The site on this bacterial UPF0033 domain-containing protein posed a problem of mixed chemistry. Its largely helical surface set nonpolar side chains among acidic and basic ones, so a binder had to cover greasy patches while accommodating charges of both signs. The starting point was a helical minibinder of 63 residues. All binding outcomes here rest on computed assessments of predicted structures, with nothing measured.

Target sequence: MRLTAEPAQTICDDTGQTYVVDAHLDVRGLICPAPALESLKATMALRPGQVLEIVGDWVESKFEVPAAILRPGFSILAILEDEESDLWKIYVRRDH

Starting binder sequence: DREERAKIAFARFTDYLIEDLENGEDIDDEILDILLDMAEDDPSLGALRSAIRNYLIARRRRR

Folding the sequences together gives this model.
């Protein structure tokens, strides 16, 4: 699948489960620690059960964002990346 | 491997975060609460907890 920067309205994971995307955050161009901090802030702005799409383009942030999100107990639903575009998307659910 | 890379990424995040706190960057109270909860049960995050506490003390004294 080719990644674009356009916000997704729904996603489908590799088990066939579909999620509605409730919010979107763009952290392209940001460097550590900003992508992870903005991701936590945006996740905390959701209601429990809601889903956030995070789009970024910095390879280190692709690892830092999940690491920060998992510590409070939120879920990573999917991580999508395209090596040719350097674009990645991470889908987070606020579980509590 | 992926587990080691995740550990390195988190350590880098906390190092930069501590630097921001020590420099007096404006960080939302809600985020600080999350970070304190993160550090509560993890001895390896004592430096982060101390940096947050010092940041809060310094901010209160300026008011």
């Amino acid at each position: 699948m080719r990644l674009t920067a356009e916000p997704a309205q729904t996603i489908c994971d590799d088990t066939g489960q579909t999620y509605v995307v409730d919010a979107h955050l763009d952290v392209r161009g940001l460097i550590c620690p900003a992508p992870a901090l903005e991701s936590l802030k945006a996740t905390m702005a959701l209601r429990p059960g809601q889903v956030l799409e995070i789009v970024g383009d910095w390879v280190e942030s692709k690892f830092e964002v999940p690491a920060a999100i998992l510590r409070p107990g939120f879920s990573i639903l999917a991580i999508l990346e395209d090596e040719e575009s350097d674009l990645w998307k991470i889908y987070v659910r606020r579980d509590h | 491997d992926r587990e080691e890379r995740a550990k390195i990424a988190f350590a880098r995040f906390t190092d930069y975060l501590i630097e921001d706190l020590e420099n007096g960057e404006d960080i939302d109270d809600e985020i600080l609460d999350i970070l304190l909860d993160m550090a509560e049960d993890d001895p390896s995050l004592g430096a982060l907890r101390s940096a947050i506490r010092n940041y809060l003390i310094a901010r209160r004294r300026r008011r």

The first round made the substitution M38L in binder helix 2, where methionine lay against the target's Arg71. Predicted binding was improved, and the variant became the running best. Leu38 kept that contact and added target Pro72, suggesting that a shorter, branched side chain fitted this edge more snugly.

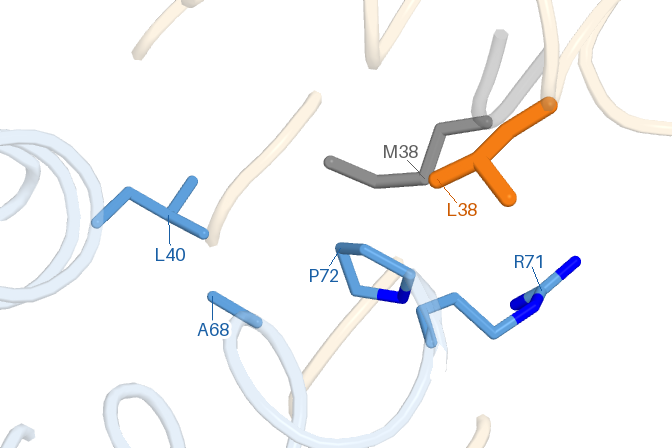
M38L is shown with target Leu40, Ala68, Arg71 and Pro72, with the old side chain gray, the new one orange and target residues blue. These views use one predicted model apiece and draw its polar contacts as dashes; the description keeps to bonds found in a majority of the models.

Round 2 paired A6L and Y16W in helix 1. Ala6 had grazed target Ala67, while Tyr16 rested on Cys32 and Pro33. Predicted binding was essentially unchanged, and neither was kept. Leu6 reached Ala67 and Leu70, and Trp16 retained the tyrosine's partners, so the extra bulk apparently fitted without adding much.

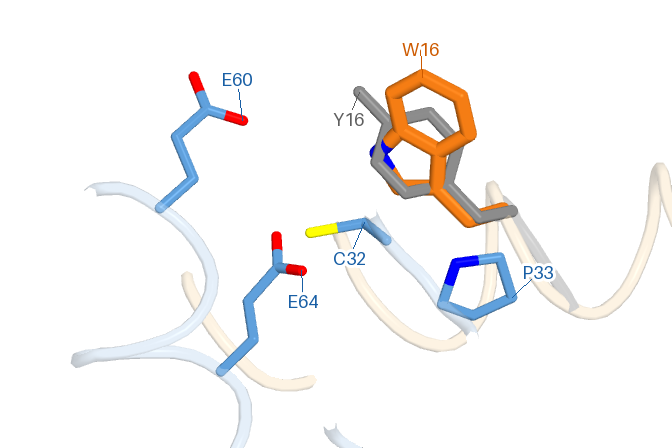
Y16W is shown with target Cys32, Pro33, Glu60 and Glu64.

Round 3 combined F10L and E30V. The Phe10 ring in helix 1 covered target Ala67, Ala68 and Arg71, while Glu30 in helix 2 brushed Met44. The variant ranked far worse and could not be placed reliably. Losing the broad ring was a plausible cause, though E30V may have contributed.

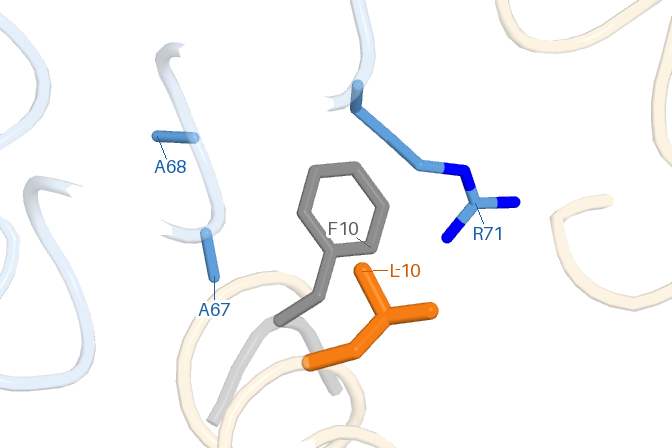
F10L is overlaid on the earlier pose beside target Ala67, Ala68 and Arg71.

In round 4, I52V shortened a helix 3 residue that had no lasting contact with the target. This was predicted to be harmful, and Ile52 stayed. Valine made no steady contact either, so the cost may have come from looser packing within the binder.

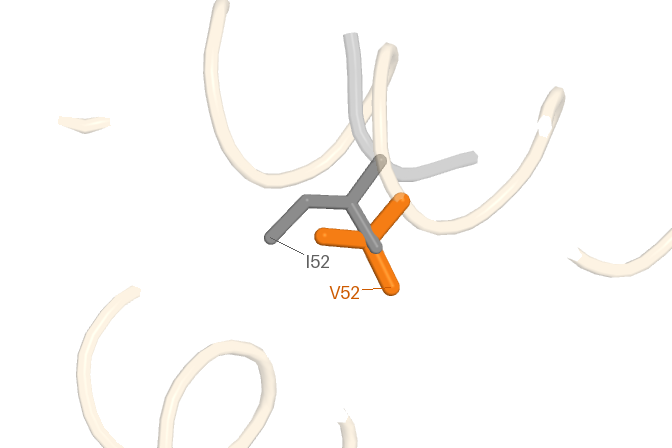
I52V is shown with no target residue near enough to draw.

Round 5 introduced R5K, R12S, L17R and D42Q. In helix 1, Arg5 had no steady partner in this model, Arg12 formed a salt bridge with target Glu60, and Leu17 touched Leu37. Loop residue Asp42 paired with target Arg71. Predicted binding was sharply reduced, with no dependable pose. Removing the bridging charges and putting arginine beside a leucine were both plausible liabilities.

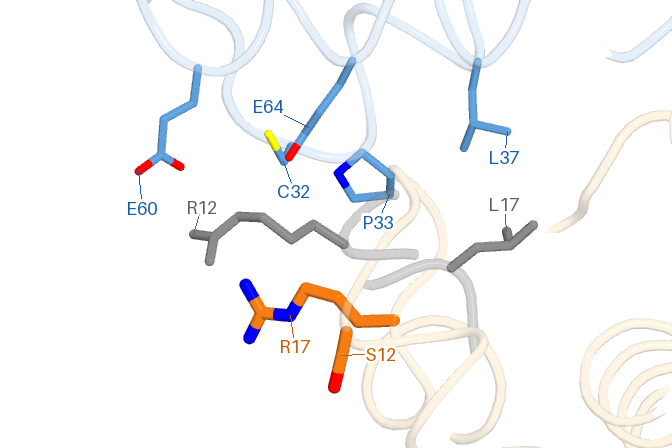
L17R and R12S are overlaid on the earlier pose beside target Cys32, Pro33, Leu37, Glu60 and Glu64.

F13L and D28E followed in round 6. Phe13 in helix 1 sat against target Pro33, Ala36, Leu37 and Ala68, and loop residue Asp28 formed a salt bridge with Lys41. The pair was expected to hurt badly, and the complex became uncertain. Since D28E preserved the charge, an underfilled nonpolar patch at position 13 seemed the likelier explanation.

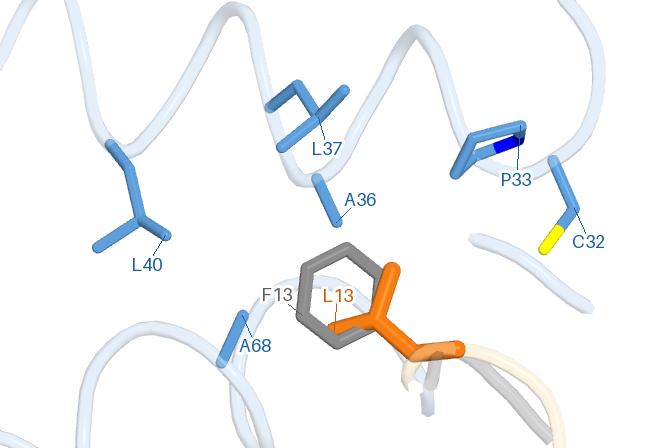
F13L is shown with target Cys32, Pro33, Ala36, Leu37, Leu40 and Ala68.

Round 7 made T14V and L17T in helix 1, where Thr14 lacked a stable target contact and Leu17 leaned on target Leu37. The variant ranked better and became the running best. Val14 still had no steady partner, and Thr17 only skimmed Pro33 and Leu37, but binder Phe13 and Tyr16 both gained contact with target Glu64. The pair may have let the helix settle differently.

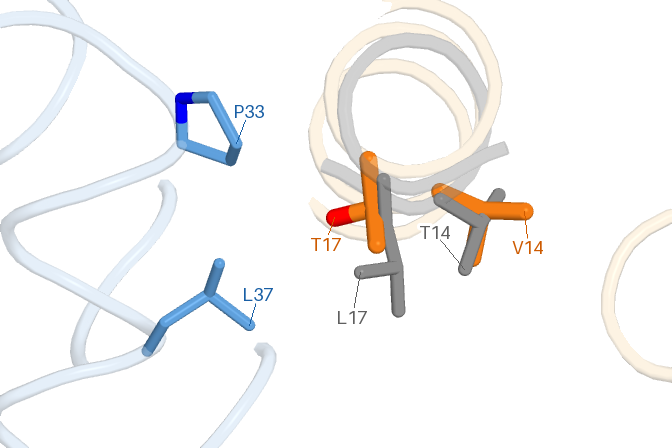
L17T and T14V are shown with target Pro33 and Leu37.

Round 8 brought together D1S at the amino terminus, D26P and I27M in a loop, and R53S in helix 3. None of the original residues consistently touched the target. The set was expected to help and was carried forward. Only Met27 reached the target, lightly brushing Leu37, so contacts explained little. Proline might have stiffened the loop, but no substitution could be credited individually.

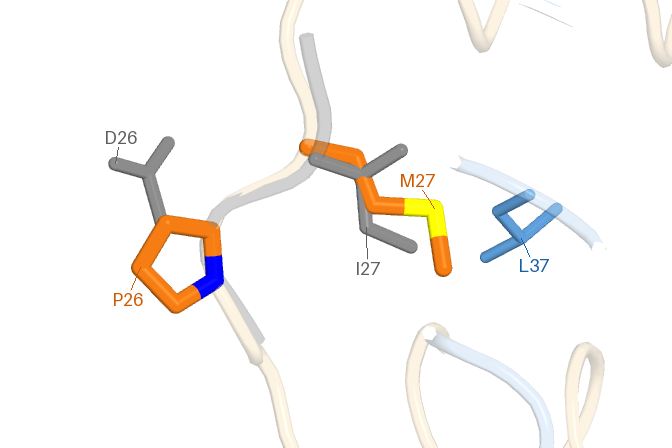
I27M and D26P are shown with target Leu37.

Round 9 applied F10H, F13L, I31L and L35F. Both phenylalanines occupied their earlier patches, while in helix 2, Ile31 met target Leu37 and Lys41, and Leu35 met Leu37. The result ranked far worse. The binder shifted, with His10 retaining only Arg71, Leu13 only Ala36 and Leu37, and Leu31 only Lys41. Binder Tyr16 traded Cys32, Glu64 and a hydrogen bond to Glu60 for Ala34 and Leu37. Phe35 added Leu40, and binder Glu30 paired with target Arg94, but these gains apparently could not offset the weakened nonpolar packing.

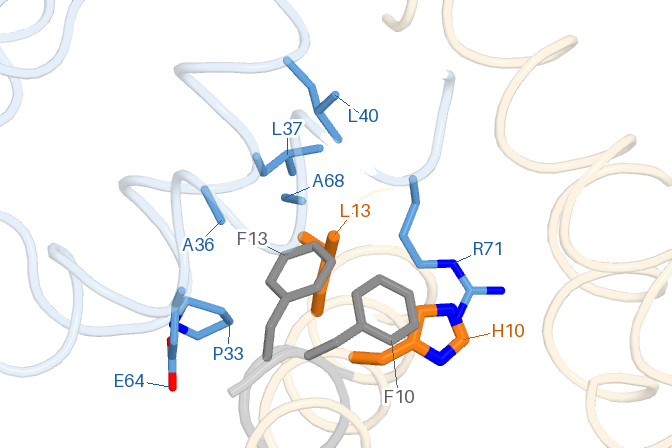
F13L and F10H are shown with target Pro33, Ala36, Leu37, Leu40, Glu64, Ala68 and Arg71.

In round 10, F10R and L35K replaced the ring over target Ala67, Ala68 and Arg71 and the leucine against Leu37. They were predicted to be very harmful, leaving no credible placement. Both put positive charge on nonpolar surface, and Arg10 might also have repelled target Arg71.

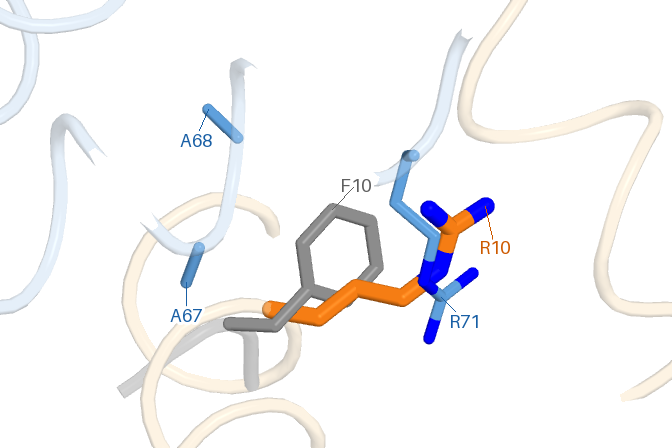
F10R is overlaid on the earlier pose beside target Ala67, Ala68 and Arg71.

Round 11 joined R12S with M27W. Arg12 had bridged to target Glu60, and Met27 had made glancing contact with Leu37. Predicted binding was greatly reduced. Ser12 hydrogen-bonded to Glu64, and Trp27 lay against Leu37. A neutral hydrogen bond may have been a poor replacement for the salt bridge, or tryptophan may have strained the loop.

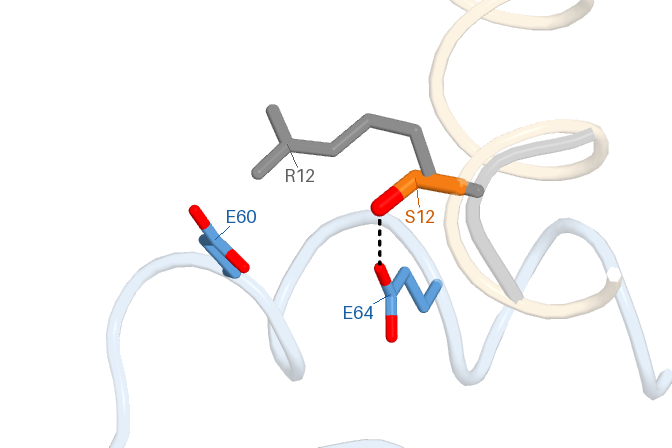
R12S is shown with target Glu60 and Glu64.

Round 12 tested E30M and D42G, where Glu30 grazed target Lys41 and Asp42 paired with Arg71. This design ranked far worse and had no well-defined pose. Each substitution removed an acid near a basic target residue, and glycine may also have loosened the loop.

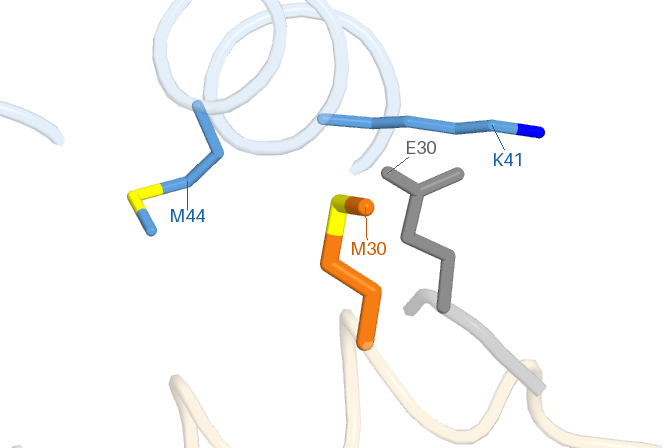
E30M is shown with target Lys41 and Met44.

Round 13 combined I34M with D42Q. Ile34 in helix 2 contacted target Leu40 and Met44, while Asp42 held its bridge to Arg71. The substitutions were expected to hurt severely, and no trustworthy complex emerged. Glutamine could not supply the charge, and flexible methionine may have fitted less well than branched isoleucine.

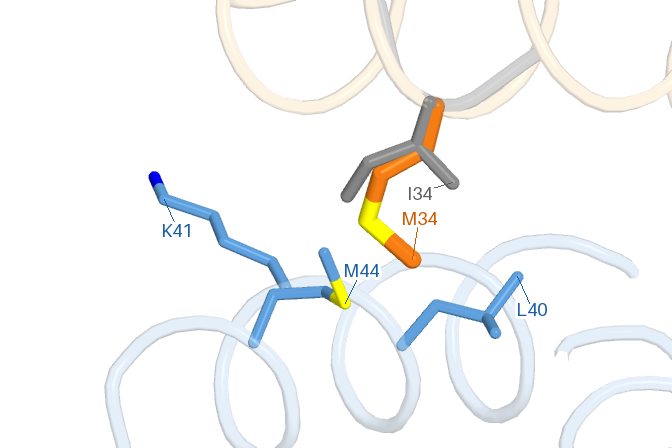
I34M is overlaid on the earlier pose beside target Leu40, Lys41 and Met44.

F10T and I31L made up round 14, altering the ring on target Ala67, Ala68 and Arg71 and the isoleucine on Leu37 and Lys41. The variant was predicted to bind far worse, and its position was unresolved. Small, polar threonine probably left the alanines exposed, although the altered branching at position 31 could also have mattered.

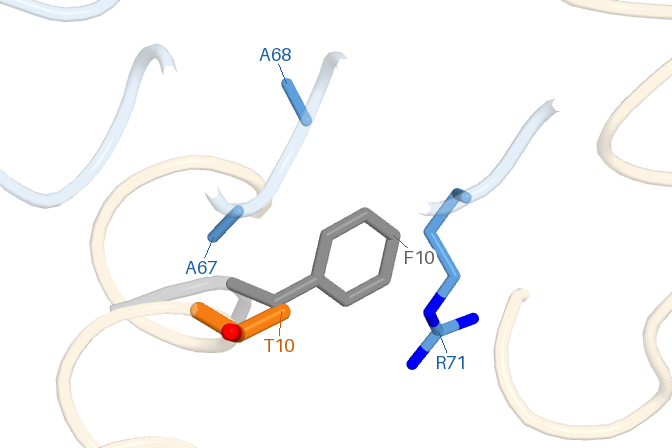
F10T is overlaid on the earlier pose beside target Ala67, Ala68 and Arg71.

Round 15 used F10I and D42E to change the same ring and the aspartate paired with target Arg71. Despite preserving hydrophobicity and charge, the variant ranked far worse and lacked a reliable pose. Shape and reach therefore seemed to matter at one or both positions.

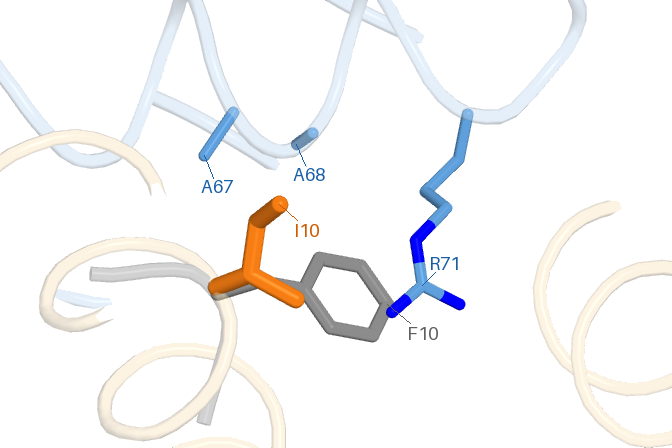
F10I is overlaid on the earlier pose beside target Ala67, Ala68 and Arg71.

Round 16 made D28E alone, lengthening the loop acid that lay against target Lys41 and formed a salt bridge with it. It was predicted to be harmless but offered no clear gain, so the running best stood. Glu28 kept the bridge while approaching the like charge of target Glu38. This tolerance pointed to F13L as the main liability in round 6, albeit in an earlier design.

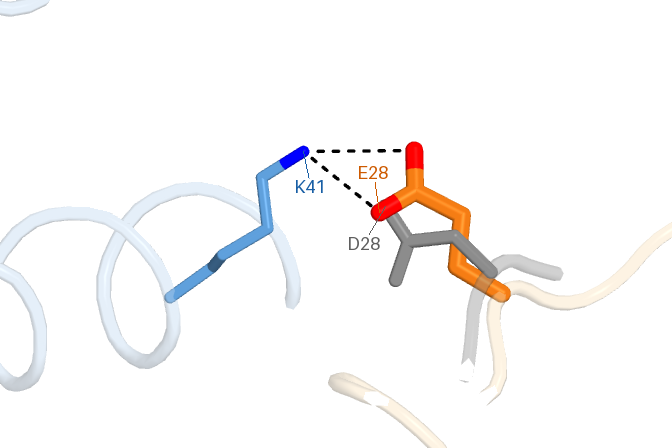
D28E is shown with target Lys41.

Round 17 coupled E3P with D28E. Glu3, near the start of helix 1, had no persistent target contact, and Asp28 paired with Lys41. Predicted binding was improved, and both were retained. Glu28 behaved as before, Pro3 had no steady partner, and binder Ile34 gained contact with target Lys41. Because D28E alone had been neutral, the gain appeared to require proline, which can suit a helix's first turn.

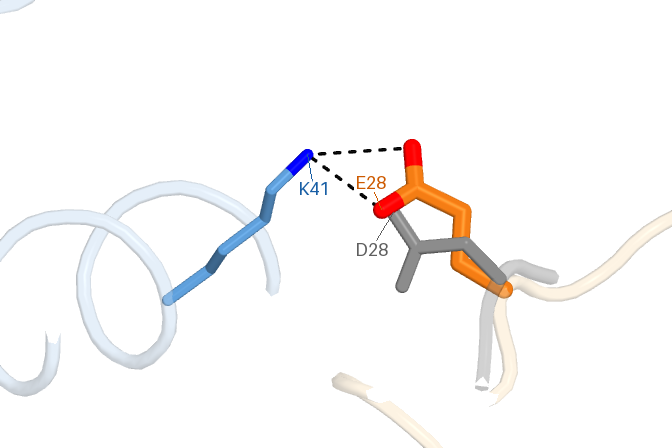
D28E, from the variant also carrying E3P, is shown with target Lys41.

This design was the best overall, carrying D1S, E3P, T14V, L17T, D26P, I27M, D28E, M38L and R53S. It ranked far better than the start, with a confidently predicted interface.

Final binder sequence: SRPERAKIAFARFVDYTIEDLENGEPMEDEILDILLDLAEDDPSLGALRSAISNYLIARRRRR

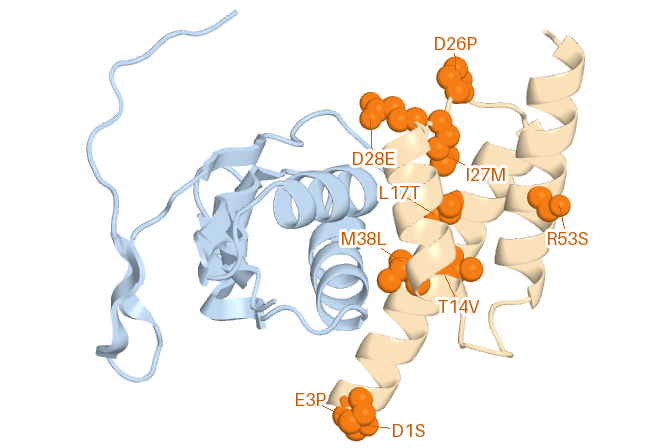
The final complex is shown with the target pale blue, the binder pale orange and side chains that differ from the start as orange spheres.

The predictions favored a nonpolar center with matched charges around it. Binder Phe10 covered target Ala67, Ala68 and Arg71, while Phe13 covered Pro33, Ala36, Leu37, Glu64 and Ala68. Every variant replacing either ring ranked far worse, though each carried other substitutions. Position 16 appeared to accept tyrosine or tryptophan over Cys32 and Pro33. In helix 2, the favored side chains were branched and nonpolar: Ile31, Ile34 and Leu35 along target Leu37, Leu40, Lys41 and Met44, and Leu38 against Arg71 and Pro72.

At the rim, the models favored binder Arg12 opposite target Glu60, either acid at position 28 opposite Lys41, and Asp42 opposite Arg71, although positions 12 and 42 were never varied alone. They argued against shrinking the phenylalanines, placing charge on nonpolar patches, removing salt bridges, or trimming Ile52 away from the interface.